The target is a cold shock domain-containing protein from bacteria.

Target sequence: MTHEDREIVDCQGTVKWFDPKKGFGFVVGPDQQDIFIHYSKIIGEGFRVLKDGSAVTYSATLTDKGWHATKVERTDPEEAEIQVVAKRAHARSPRR

Starting minibinder sequence: DDEDIDVTAEDVEDAIFVAAKVLTENGGDDIPLKEFVEAVLDRLKDDPNLRKLVKQVAKKLDDDSNADDLIDVLVELEEKLEKKS

Folding the sequences together gives this model.
């Protein structure tokens, strides 16, 4: 009957940032808008956190405060990270 | 004495949302409480209930508090309201 411009349904997006201590963050929407994510909207098995830059599938509604996710699901559960031992590496001071 | 906040978990989540937008604009969560509250209230000019909520939470925090402390209280409040249902 009507197509609502106030909804996003099952769209792919990228996590802009997510603070696991506070339980919220944002994804970047298809029109480069910020979409707020509360941890309670993260679905699927396991932990309710997201990694910055990871891919998600999400739905959202437009509120008077902005876009607000209604559900978010990780599409890539991998989270490998390489620990760099040295600081900014210039070859000038390797001795100490 | 009887200045209880009568808000829902959804109301508190909206306050968290606005606070998170202010954090995104300022690039950090160590913003001093006074400056942070002013920015949040500016975004809430059309929402007197949320303005009252933010002011009451901020009033209970020490002068040395920051944006992170305000948001932690809001997050804790939201969790309590969800459990009461």
């Amino acid at each position: 009957m009507t197509h609502e411009d106030r909804e996003i349904v099952d769209c792919q997006g990228t996590v802009k940032w997510f603070d696991p201590k506070k339980g919220f963050g944002f994804v970047v929407g298809p029109d480069q808008q910020d979409i707020f994510i509360h941890y309670s909207k993260i679905i699927g098995e396991g932990f309710r956190v997201l990694k910055d830059g990871s891919a998600v599938t999400y739905s959202a509604t437009l509120t008077d405060k902005g876009w607000h996710a209604t559900k978010v699901e990780r599409t890539d559960p991998e989270e490998a990270e390489i620990q760099v031992v040295a600081k900014r590496a210039h070859a000038r001071s390797p001795r100490r | 004495d009887d200045e209880d906040i009568d808000v829902t978990a959804e109301d508190v989540e909206d306050a968290i949302f606005v606070a998170a937008k202010v954090l995104t604009e300022n690039g950090g969560d160590d913003i001093p409480l006074k400056e942070f509250v002013e920015a949040v209230l500016d975004r809430l000019k059309d929402d007197p209930n949320l303005r009252k909520l933010v002011k009451q939470v901020a009033k209970k925090l020490d002068d040395d508090s920051n944006a992170d402390d305000l948001i932690d209280v809001l997050v804790e409040l939201e969790e309590k309201l969800e459990k009461k249902s």

The structures and binding outcomes described here were all computed from predicted interfaces; none has been measured.

## Candidate 1: Thr24Asn/Gly28Arg

The Thr24Asn/Gly28Arg variant showed better predicted binding than the starting design and became the parent. On the binder's first helix, Thr24 had only grazed target residues Lys16, Trp17, Phe26 and Asp34. Asn24 hydrogen-bonded to Lys16, Trp17 and Asp34 and rested against Phe26, probably because an amide suits this polar edge. Position 28, in the following loop, had no steady target contact before or after.

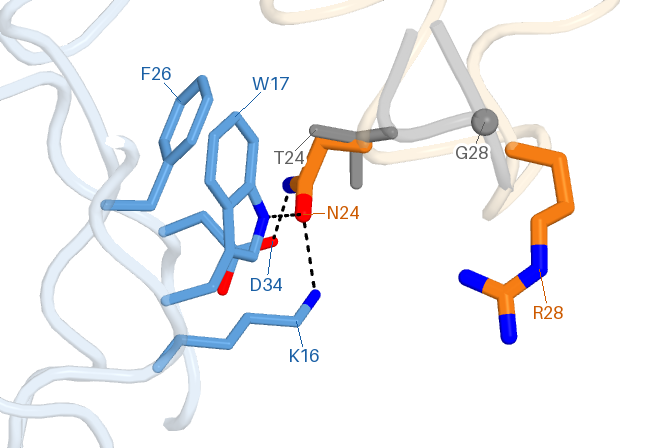
Close-up of Thr24Asn and Gly28Arg, with the old side chains gray, the new ones orange and target residues Lys16, Trp17, Phe26 and Asp34 blue. The close-ups each come from a single predicted structure, whose polar contacts are dashed; the text counts only contacts that most of the models share.

## Candidate 2: Asp14Arg/Ala20Val/Asp68Asn/Glu78Phe

Together, Asp14Arg, Ala20Val, Asp68Asn and Glu78Phe severely compromised predicted affinity, so the parent stayed. In the parent, Asp14 lay against target Lys65, Ala20 sat among Phe24, Phe26 and Phe36, Asp68 paired with Lys22, and Glu78 hydrogen-bonded to His38. The model could not place the variant reliably. One plausible factor is Arg14, which would bring positive charge towards Lys65.

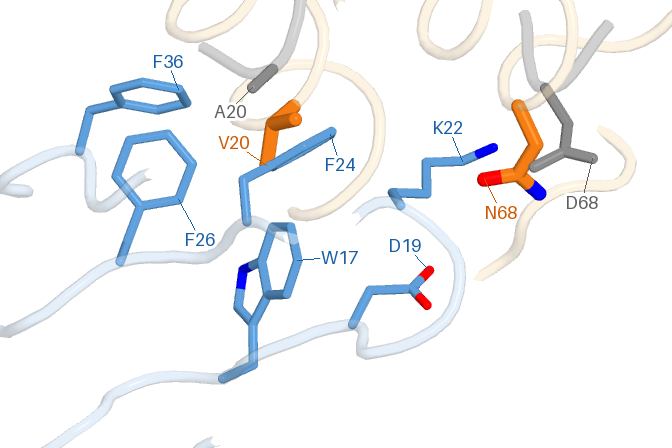
Close-up of Ala20Val and Asp68Asn near target residues Lys22, Phe24, Phe26 and Phe36.

## Candidate 3: Asp14Glu/Phe17Met/Lys34Asn

For Asp14Glu/Phe17Met/Lys34Asn, relative to the parent, predicted binding persisted about unchanged, and the parent was kept. On helix 1, Glu14 gained a salt bridge with target Lys65, though it also sat near the like-charged Asp64. Met17 kept Phe36, Lys65 and His68 but gave up Phe17's contacts with Gly66 and Trp67. Position 34 made no steady contact either way. Gains and losses may simply have offset each other.

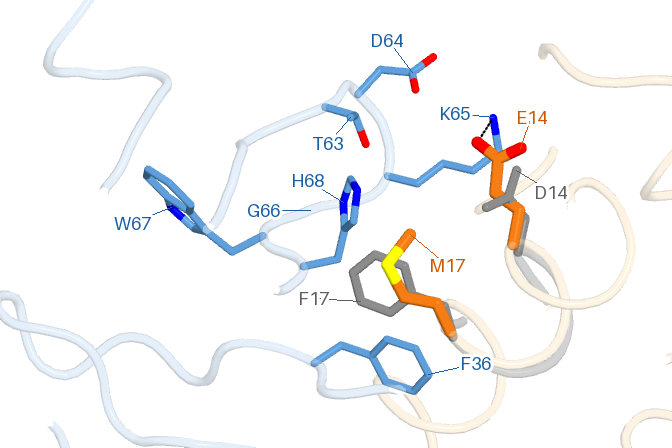
Close-up of Phe17Met and Asp14Glu near target residues Phe36, Asp64, Lys65, Trp67 and His68.

## Candidate 4: Phe17Met/Lys21Arg/Asp68Ser/Asp69Glu

With the parent as the baseline, Phe17Met/Lys21Arg/Asp68Ser/Asp69Glu raised predicted affinity and became the new parent. Lys21 had touched target Phe26 and hydrogen-bonded to the backbone of Lys65. Arg21 added contacts with Gly66 and Trp67 and hydrogen bonds to the backbone of Asp34 and Trp67, as its larger, multiply bonding head group might allow. Met17 again made fewer contacts than Phe17, Ser68 lost the salt bridge with Lys22, and position 69 stayed clear of the target. The gain cannot be assigned to one change.

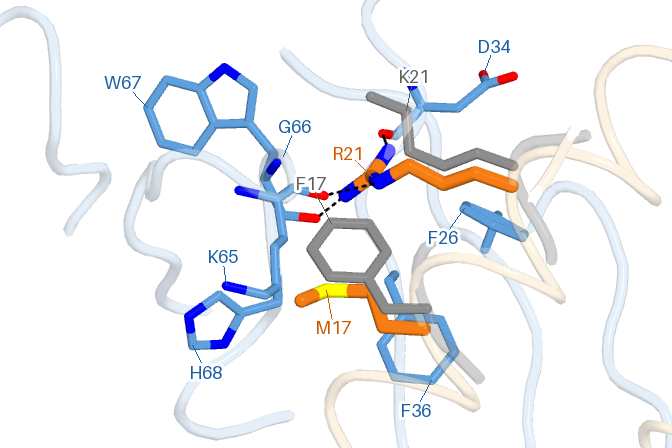
Close-up of Phe17Met and Lys21Arg near target residues Phe26, Asp34, Phe36, Lys65, Gly66 and Trp67.

## Candidate 5: Asp14His/Ala20Phe/Leu50Pro/Glu79Ser

Predicted affinity was flagged sharply down for Asp14His/Ala20Phe/Leu50Pro/Glu79Ser, and the parent stood. Asp14 and Leu50 had both rested on target Lys65, Ala20 had nestled among Phe24, Phe26 and Phe36, and Glu79 had no steady contact. No trustworthy docked arrangement emerged. Phe20 was probably too bulky for the space Ala20 filled, but the other changes may share the blame.

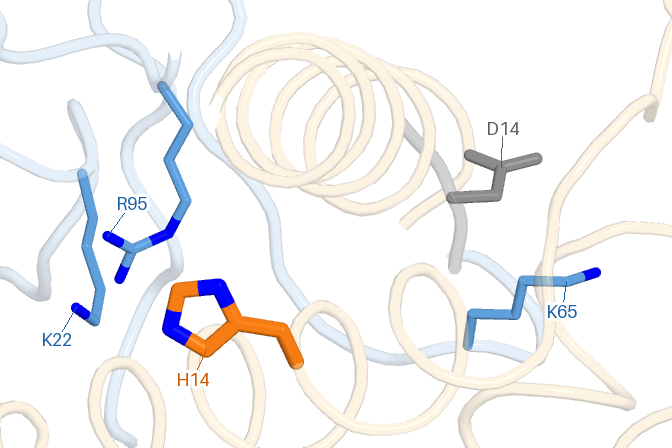
Close-up of Asp14His, laid onto the parent's pose, near target residues Lys22, Lys65 and Arg95.

## Candidate 6: Glu13Ile/Leu23Trp/Lys83Ala

All told, the Glu13Ile/Leu23Trp/Lys83Ala variant was predicted to bind the target much more weakly, and the parent was retained. Glu13, on helix 1, had lain against target His38 and formed a salt bridge with Lys41. Leu23 had only brushed Trp17, and Lys83 had no steady contact. The predicted complex was now uncertain. Ile13 carries no charge to pair with Lys41, which likely hurt.

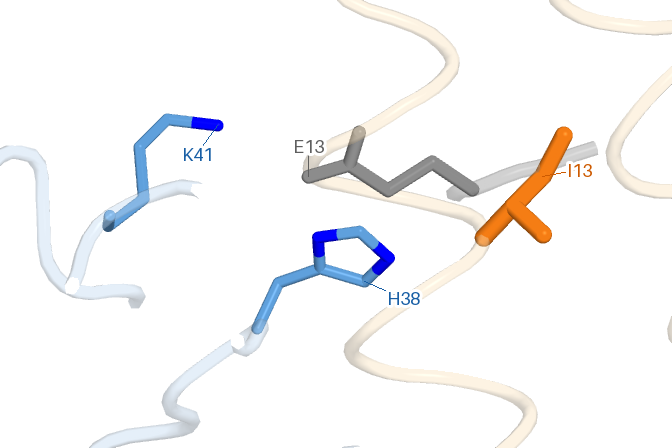
Close-up of Glu13Ile, laid onto the parent's pose, near target residues His38 and Lys41.

## Candidate 7: Glu13Ile/Lys52Arg/Ile71Leu/Glu79Ala

The Glu13Ile/Lys52Arg/Ile71Leu/Glu79Ala variant showed far poorer predicted binding, leaving the parent in place. Ile13 again removed the charge facing target Lys41. Ile71, on helix 4, had packed against Lys22 and Phe24; Leu71 is similarly greasy but differently branched. Positions 52 and 79 had made no steady contact. With the interface no longer confidently modelled, the individual effects could not be separated.

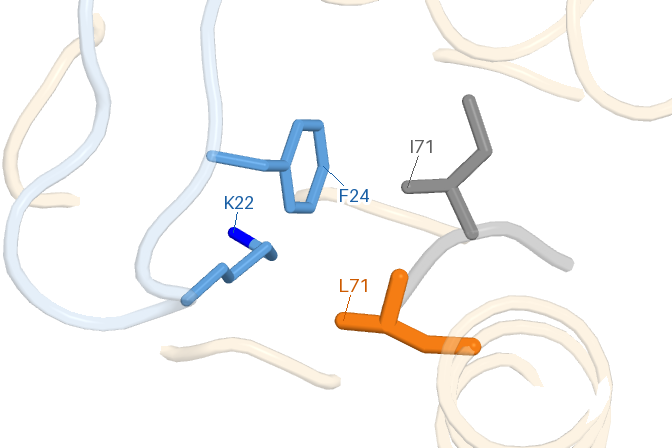
Close-up of Ile71Leu near target residues Lys22 and Phe24.

## Candidate 8: Asp14Glu/Leu23Trp/Phe36Ile

The Asp14Glu/Leu23Trp/Phe36Ile combination boosted predicted affinity for the target and became the parent. Glu14 added a salt bridge to Asp14's contact with target Lys65. Trp23 packed against Trp17, Lys22 and Phe24 where Leu23 had barely reached Trp17, a likely benefit of its broad aromatic surface. Position 36 had no steady contact before or after. Elsewhere, Leu44 now met Lys65 and Ser68 hydrogen-bonded to Lys22. Which change mattered most is unresolved.

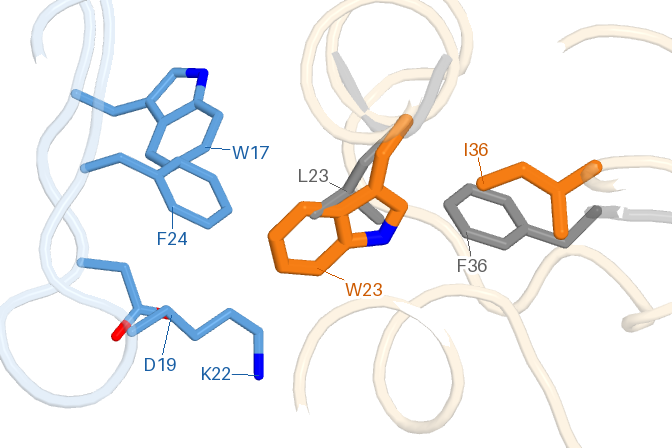
Close-up of Leu23Trp and Phe36Ile near target residues Trp17, Asp19, Lys22 and Phe24.

## Candidate 9: Asp30Gly/Asp47Glu/Glu79Ala

For Asp30Gly/Asp47Glu/Glu79Ala, relative to the parent, predicted binding deteriorated greatly, and the parent remained. Asp47, in a binder loop, had formed a salt bridge with target Lys65, whereas Asp30 and Glu79 had no steady contacts. The variant's docking was unreliable. Glu47 keeps the negative charge but is longer, so its fit in the loop may have suffered.

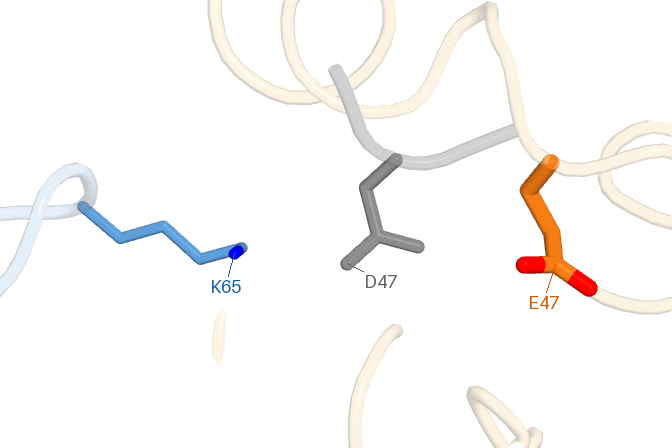
Close-up of Asp47Glu, laid onto the parent's pose, near target residue Lys65.

## Candidate 10: Asp47Glu/Ile71Leu

With the parent as the baseline, Asp47Glu/Ile71Leu lowered predicted affinity drastically and was not carried forward. Asp47 had paired with target Lys65, and Ile71 had covered Lys22 and Phe24 from helix 4. Both replacements preserve the broad chemistry, charge in one case and greasiness in the other. The lost confidence therefore hints at sensitivity to side-chain shape, without showing which position was responsible.

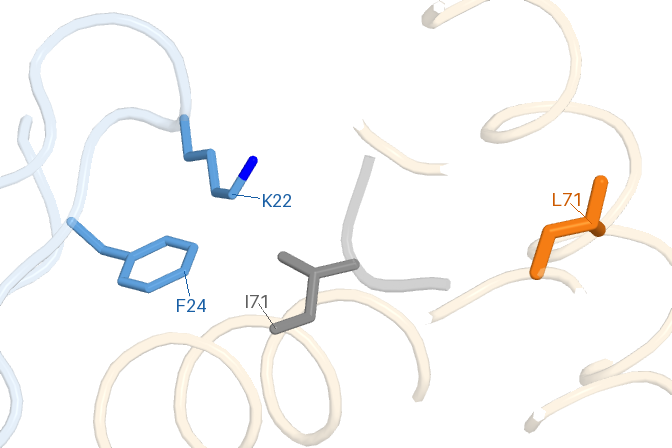
Close-up of Ile71Leu, laid onto the parent's pose, near target residues Lys22 and Phe24.

## Candidate 11: Asp2Asn/Asp47Glu

Predicted affinity was flagged far down for Asp2Asn/Asp47Glu, so the parent held. Asp2, near the binder's start, had touched nothing steadily on the target, while Asp47 had its salt bridge with Lys65. That makes Glu47 the likelier source of trouble, though not a proven one. The contacts alone do not explain why an equally charged side chain should fare so badly.

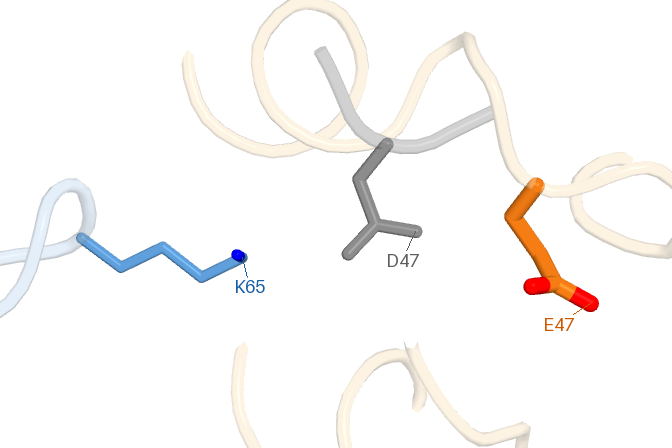
Close-up of Asp47Glu, laid onto the parent's pose, near target residue Lys65.

## Candidate 12: Met17Trp/Leu44Ile/Ser68Met/Glu78Lys

All told, the Met17Trp/Leu44Ile/Ser68Met/Glu78Lys variant was predicted to bind far more weakly, and the parent stayed. Here the interface could still be read. Trp17 held target Phe36 and His68 but lost Lys65; Ile44 kept Leu44's contact with Lys65. Met68 lost Ser68's hydrogen bond to Lys22, and Lys78 lost Glu78's to His38 while still touching it. Losing these polar links probably contributed.

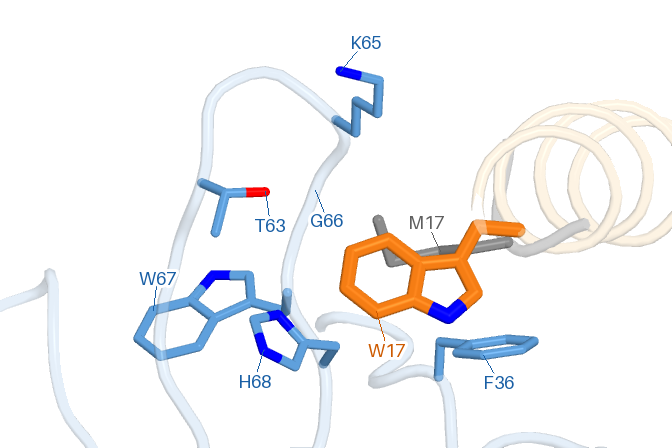
Close-up of Met17Trp near target residues Phe36, Lys65, Trp67 and His68.

## Candidate 13: Ala20Val/Leu50Ile/Ser68Gly/Glu78Leu

The Ala20Val/Leu50Ile/Ser68Gly/Glu78Leu variant showed much poorer predicted binding and was set aside. Ala20 had fitted among target Phe24, Phe26 and Phe36, and Leu50 had grazed Lys65. Ser68 and Glu78 had hydrogen-bonded to Lys22 and His38. Neither Gly68 nor Leu78 has a polar side chain to replace those bonds, a plausible reason for the collapse in confidence.

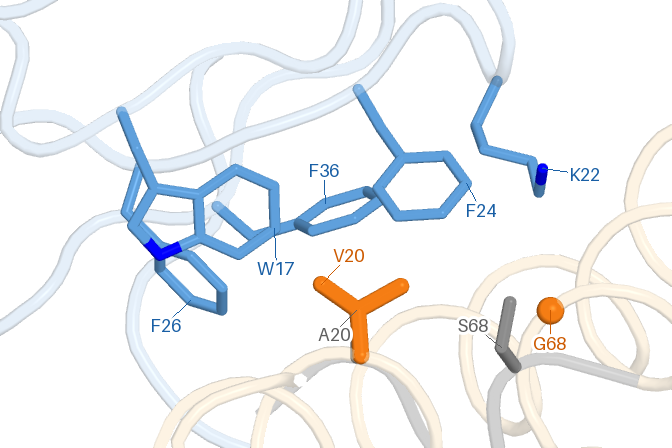
Close-up of Ala20Val and Ser68Gly near target residues Lys22, Phe24, Phe26 and Phe36.

## Candidate 14: Asp47Glu/Glu82Ile

The Asp47Glu/Glu82Ile pair heavily compromised predicted affinity, and the parent was unchanged. Asp47 had bridged to target Lys65, while Glu82, on helix 4, had only skimmed Tyr39. The minor role of Glu82 again points suspicion at the longer Glu47, but the two changes were not separated.

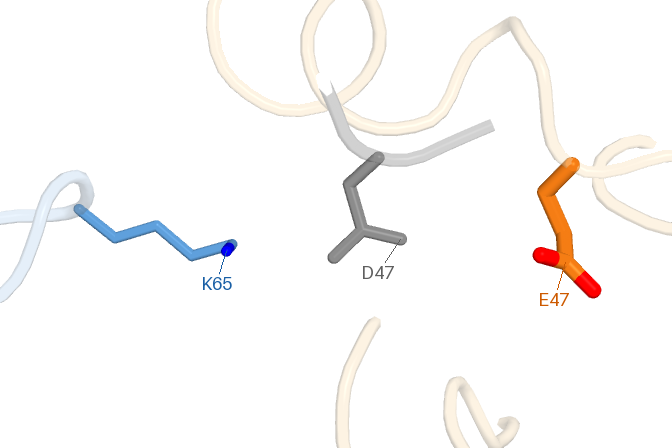
Close-up of Asp47Glu, laid onto the parent's pose, near target residue Lys65.

## Candidate 15: Arg21Asn/Asp47Glu/Ile71Leu

For Arg21Asn/Asp47Glu/Ile71Leu, relative to the parent, predicted binding worsened markedly, and the parent persisted. Arg21 had touched target Phe26 and Gly66 and hydrogen-bonded to the backbone of Asp34, Lys65 and Trp67. Asn21 is shorter and uncharged, so it probably could not span those contacts. The altered contacts with Lys65 at position 47 and Lys22/Phe24 at position 71 confound the result.

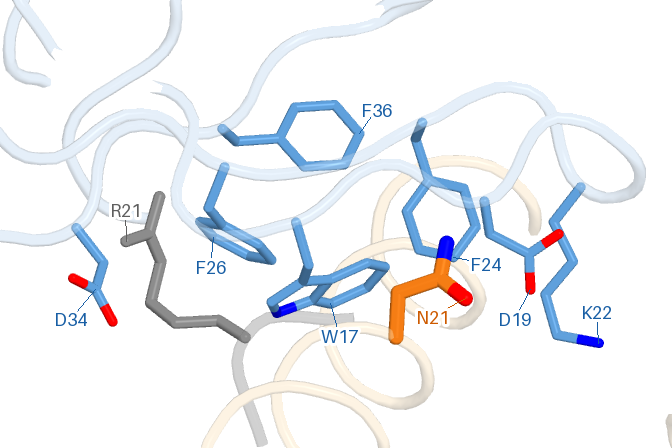
Close-up of Arg21Asn, laid onto the parent's pose, near target residues Phe26, Asp34 and Phe36.

## Candidate 16: Glu13Leu/Asn24Tyr/Arg28Lys

With the parent as the baseline, Glu13Leu/Asn24Tyr/Arg28Lys lowered predicted affinity dramatically, and the parent was kept. Glu13 had paired with target Lys41, Asn24 had hydrogen-bonded to Lys16, Trp17 and Asp34, and Arg28 by now packed against Trp17. Leu13 cannot make the salt bridge, and that loss may have weighed heavily. No dependable pose showed what Tyr24 or Lys28 did.

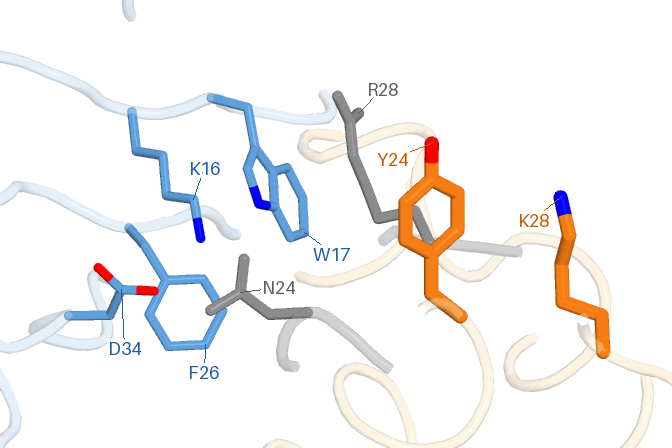
Close-up of Asn24Tyr and Arg28Lys, laid onto the parent's pose, near target residues Lys16, Trp17, Phe26 and Asp34.

## Candidate 17: Glu13Leu/Ala20Val/Leu44Ile/Leu50Tyr

Predicted affinity was flagged steeply down for Glu13Leu/Ala20Val/Leu44Ile/Leu50Tyr, which did not replace the parent. Leu13 again removed the partner of target Lys41. Val20 added bulk beside Phe24, Phe26 and Phe36, while positions 44 and 50 had both met Lys65. The lost charge is a reasonable suspect, but the uncertain model leaves the shares open.

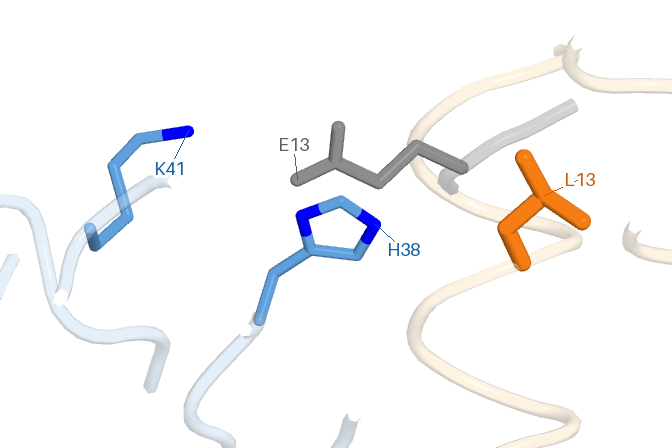
Close-up of Glu13Leu, laid onto the parent's pose, near target residues His38 and Lys41.

## Candidate 18: Met17Trp/Trp23Glu/Arg28Ala/Ser68Glu

All told, the Met17Trp/Trp23Glu/Arg28Ala/Ser68Glu variant was predicted to bind much more weakly, so the parent remained. Trp17 actually widened contact, touching target Phe36, Thr63, Lys65, Gly66, Trp67 and His68, and Glu68 formed a salt bridge with Lys22. But Glu23 and Ala28 lost their steady contacts, including those with Trp17 of the target. Losing that aromatic packing probably outweighed the additions.

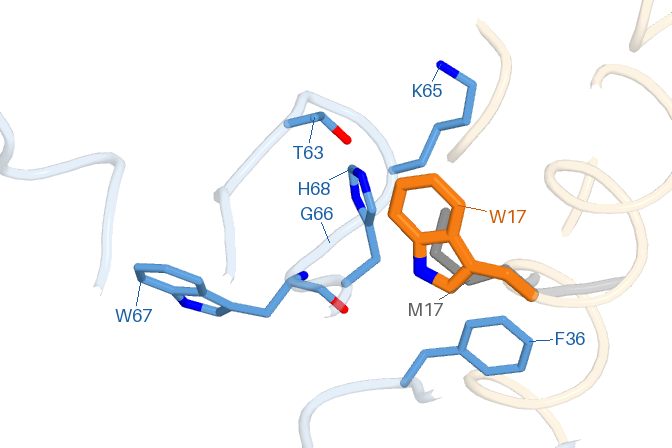
Close-up of Met17Trp near target residues Phe36, Thr63, Lys65, Gly66, Trp67 and His68.

## Candidate 19: Glu13Ala/Met17Gln/Leu44Met

The Glu13Ala/Met17Gln/Leu44Met variant showed drastically poorer predicted binding, and the parent stood. The binder shifted on the target, and none of the three new side chains kept a steady contact. Gone were Glu13's links to His38 and Lys41, Met17's packing on Phe36, Lys65 and His68, and Leu44's contact with Lys65. Removing charge and greasy surface together may have loosened this edge.

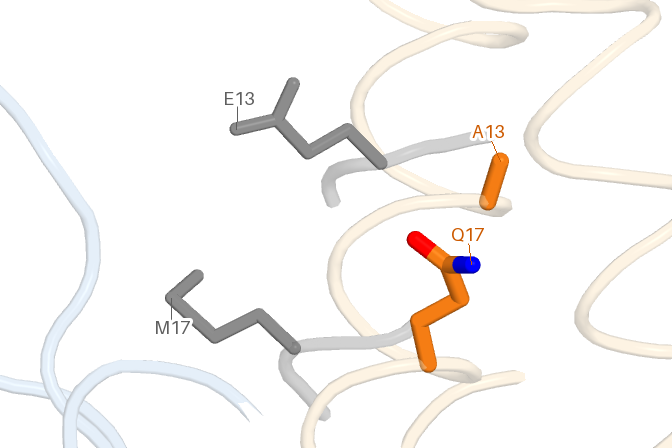
Close-up of Met17Gln and Glu13Ala, with the old binder laid onto the new pose and no target residue close enough to be drawn.

## The best design

Candidate 8 was the overall best, with predicted binding far better than the starting design's. It carries Asp14Glu, Phe17Met, Lys21Arg, Leu23Trp, Thr24Asn, Gly28Arg, Phe36Ile, Asp68Ser and Asp69Glu.

Final sequence: DDEDIDVTAEDVEEAIMVAARVWNENGRDDIPLKEIVEAVLDRLKDDPNLRKLVKQVAKKLDDDSNASELIDVLVELEEKLEKKS

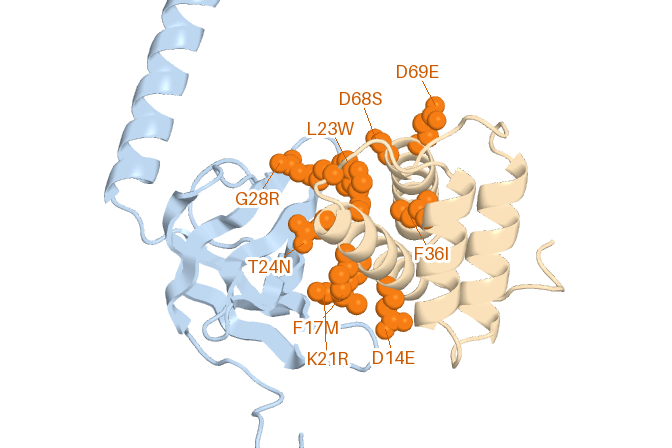
The whole final complex, with the target pale blue, the binder pale orange and the side chains that differ from the start as orange spheres.

## What this target wants from a binder

The predictions favor a first helix that combines charge, small size and aromatic surface. Acidic residues at 13 and 14 suit target Lys41 and Lys65; every uncharged replacement at 13 accompanied a large loss. Ala20 should stay small beside Phe24, Phe26 and Phe36. Arg21 and Asn24 supply polar links around Asp34, while Trp23 covers Trp17, Lys22 and Phe24. Met17 is serviceable, and Trp17's extra contacts never accompanied a gain.

Beyond that helix, the predictions favor keeping Asp47 exactly: Glu47 fared badly in every combination, although it was never tested alone. On helix 4, Ser68, Ile71 and Glu78 look worth retaining for Lys22, Phe24 and His38. A salt bridge from position 68 was neither necessary nor enough. Avoid bulk at 20, lost charge at 13, and positive charge at 14. Most of these changes were tested in groups, so they are cautions rather than isolated effects.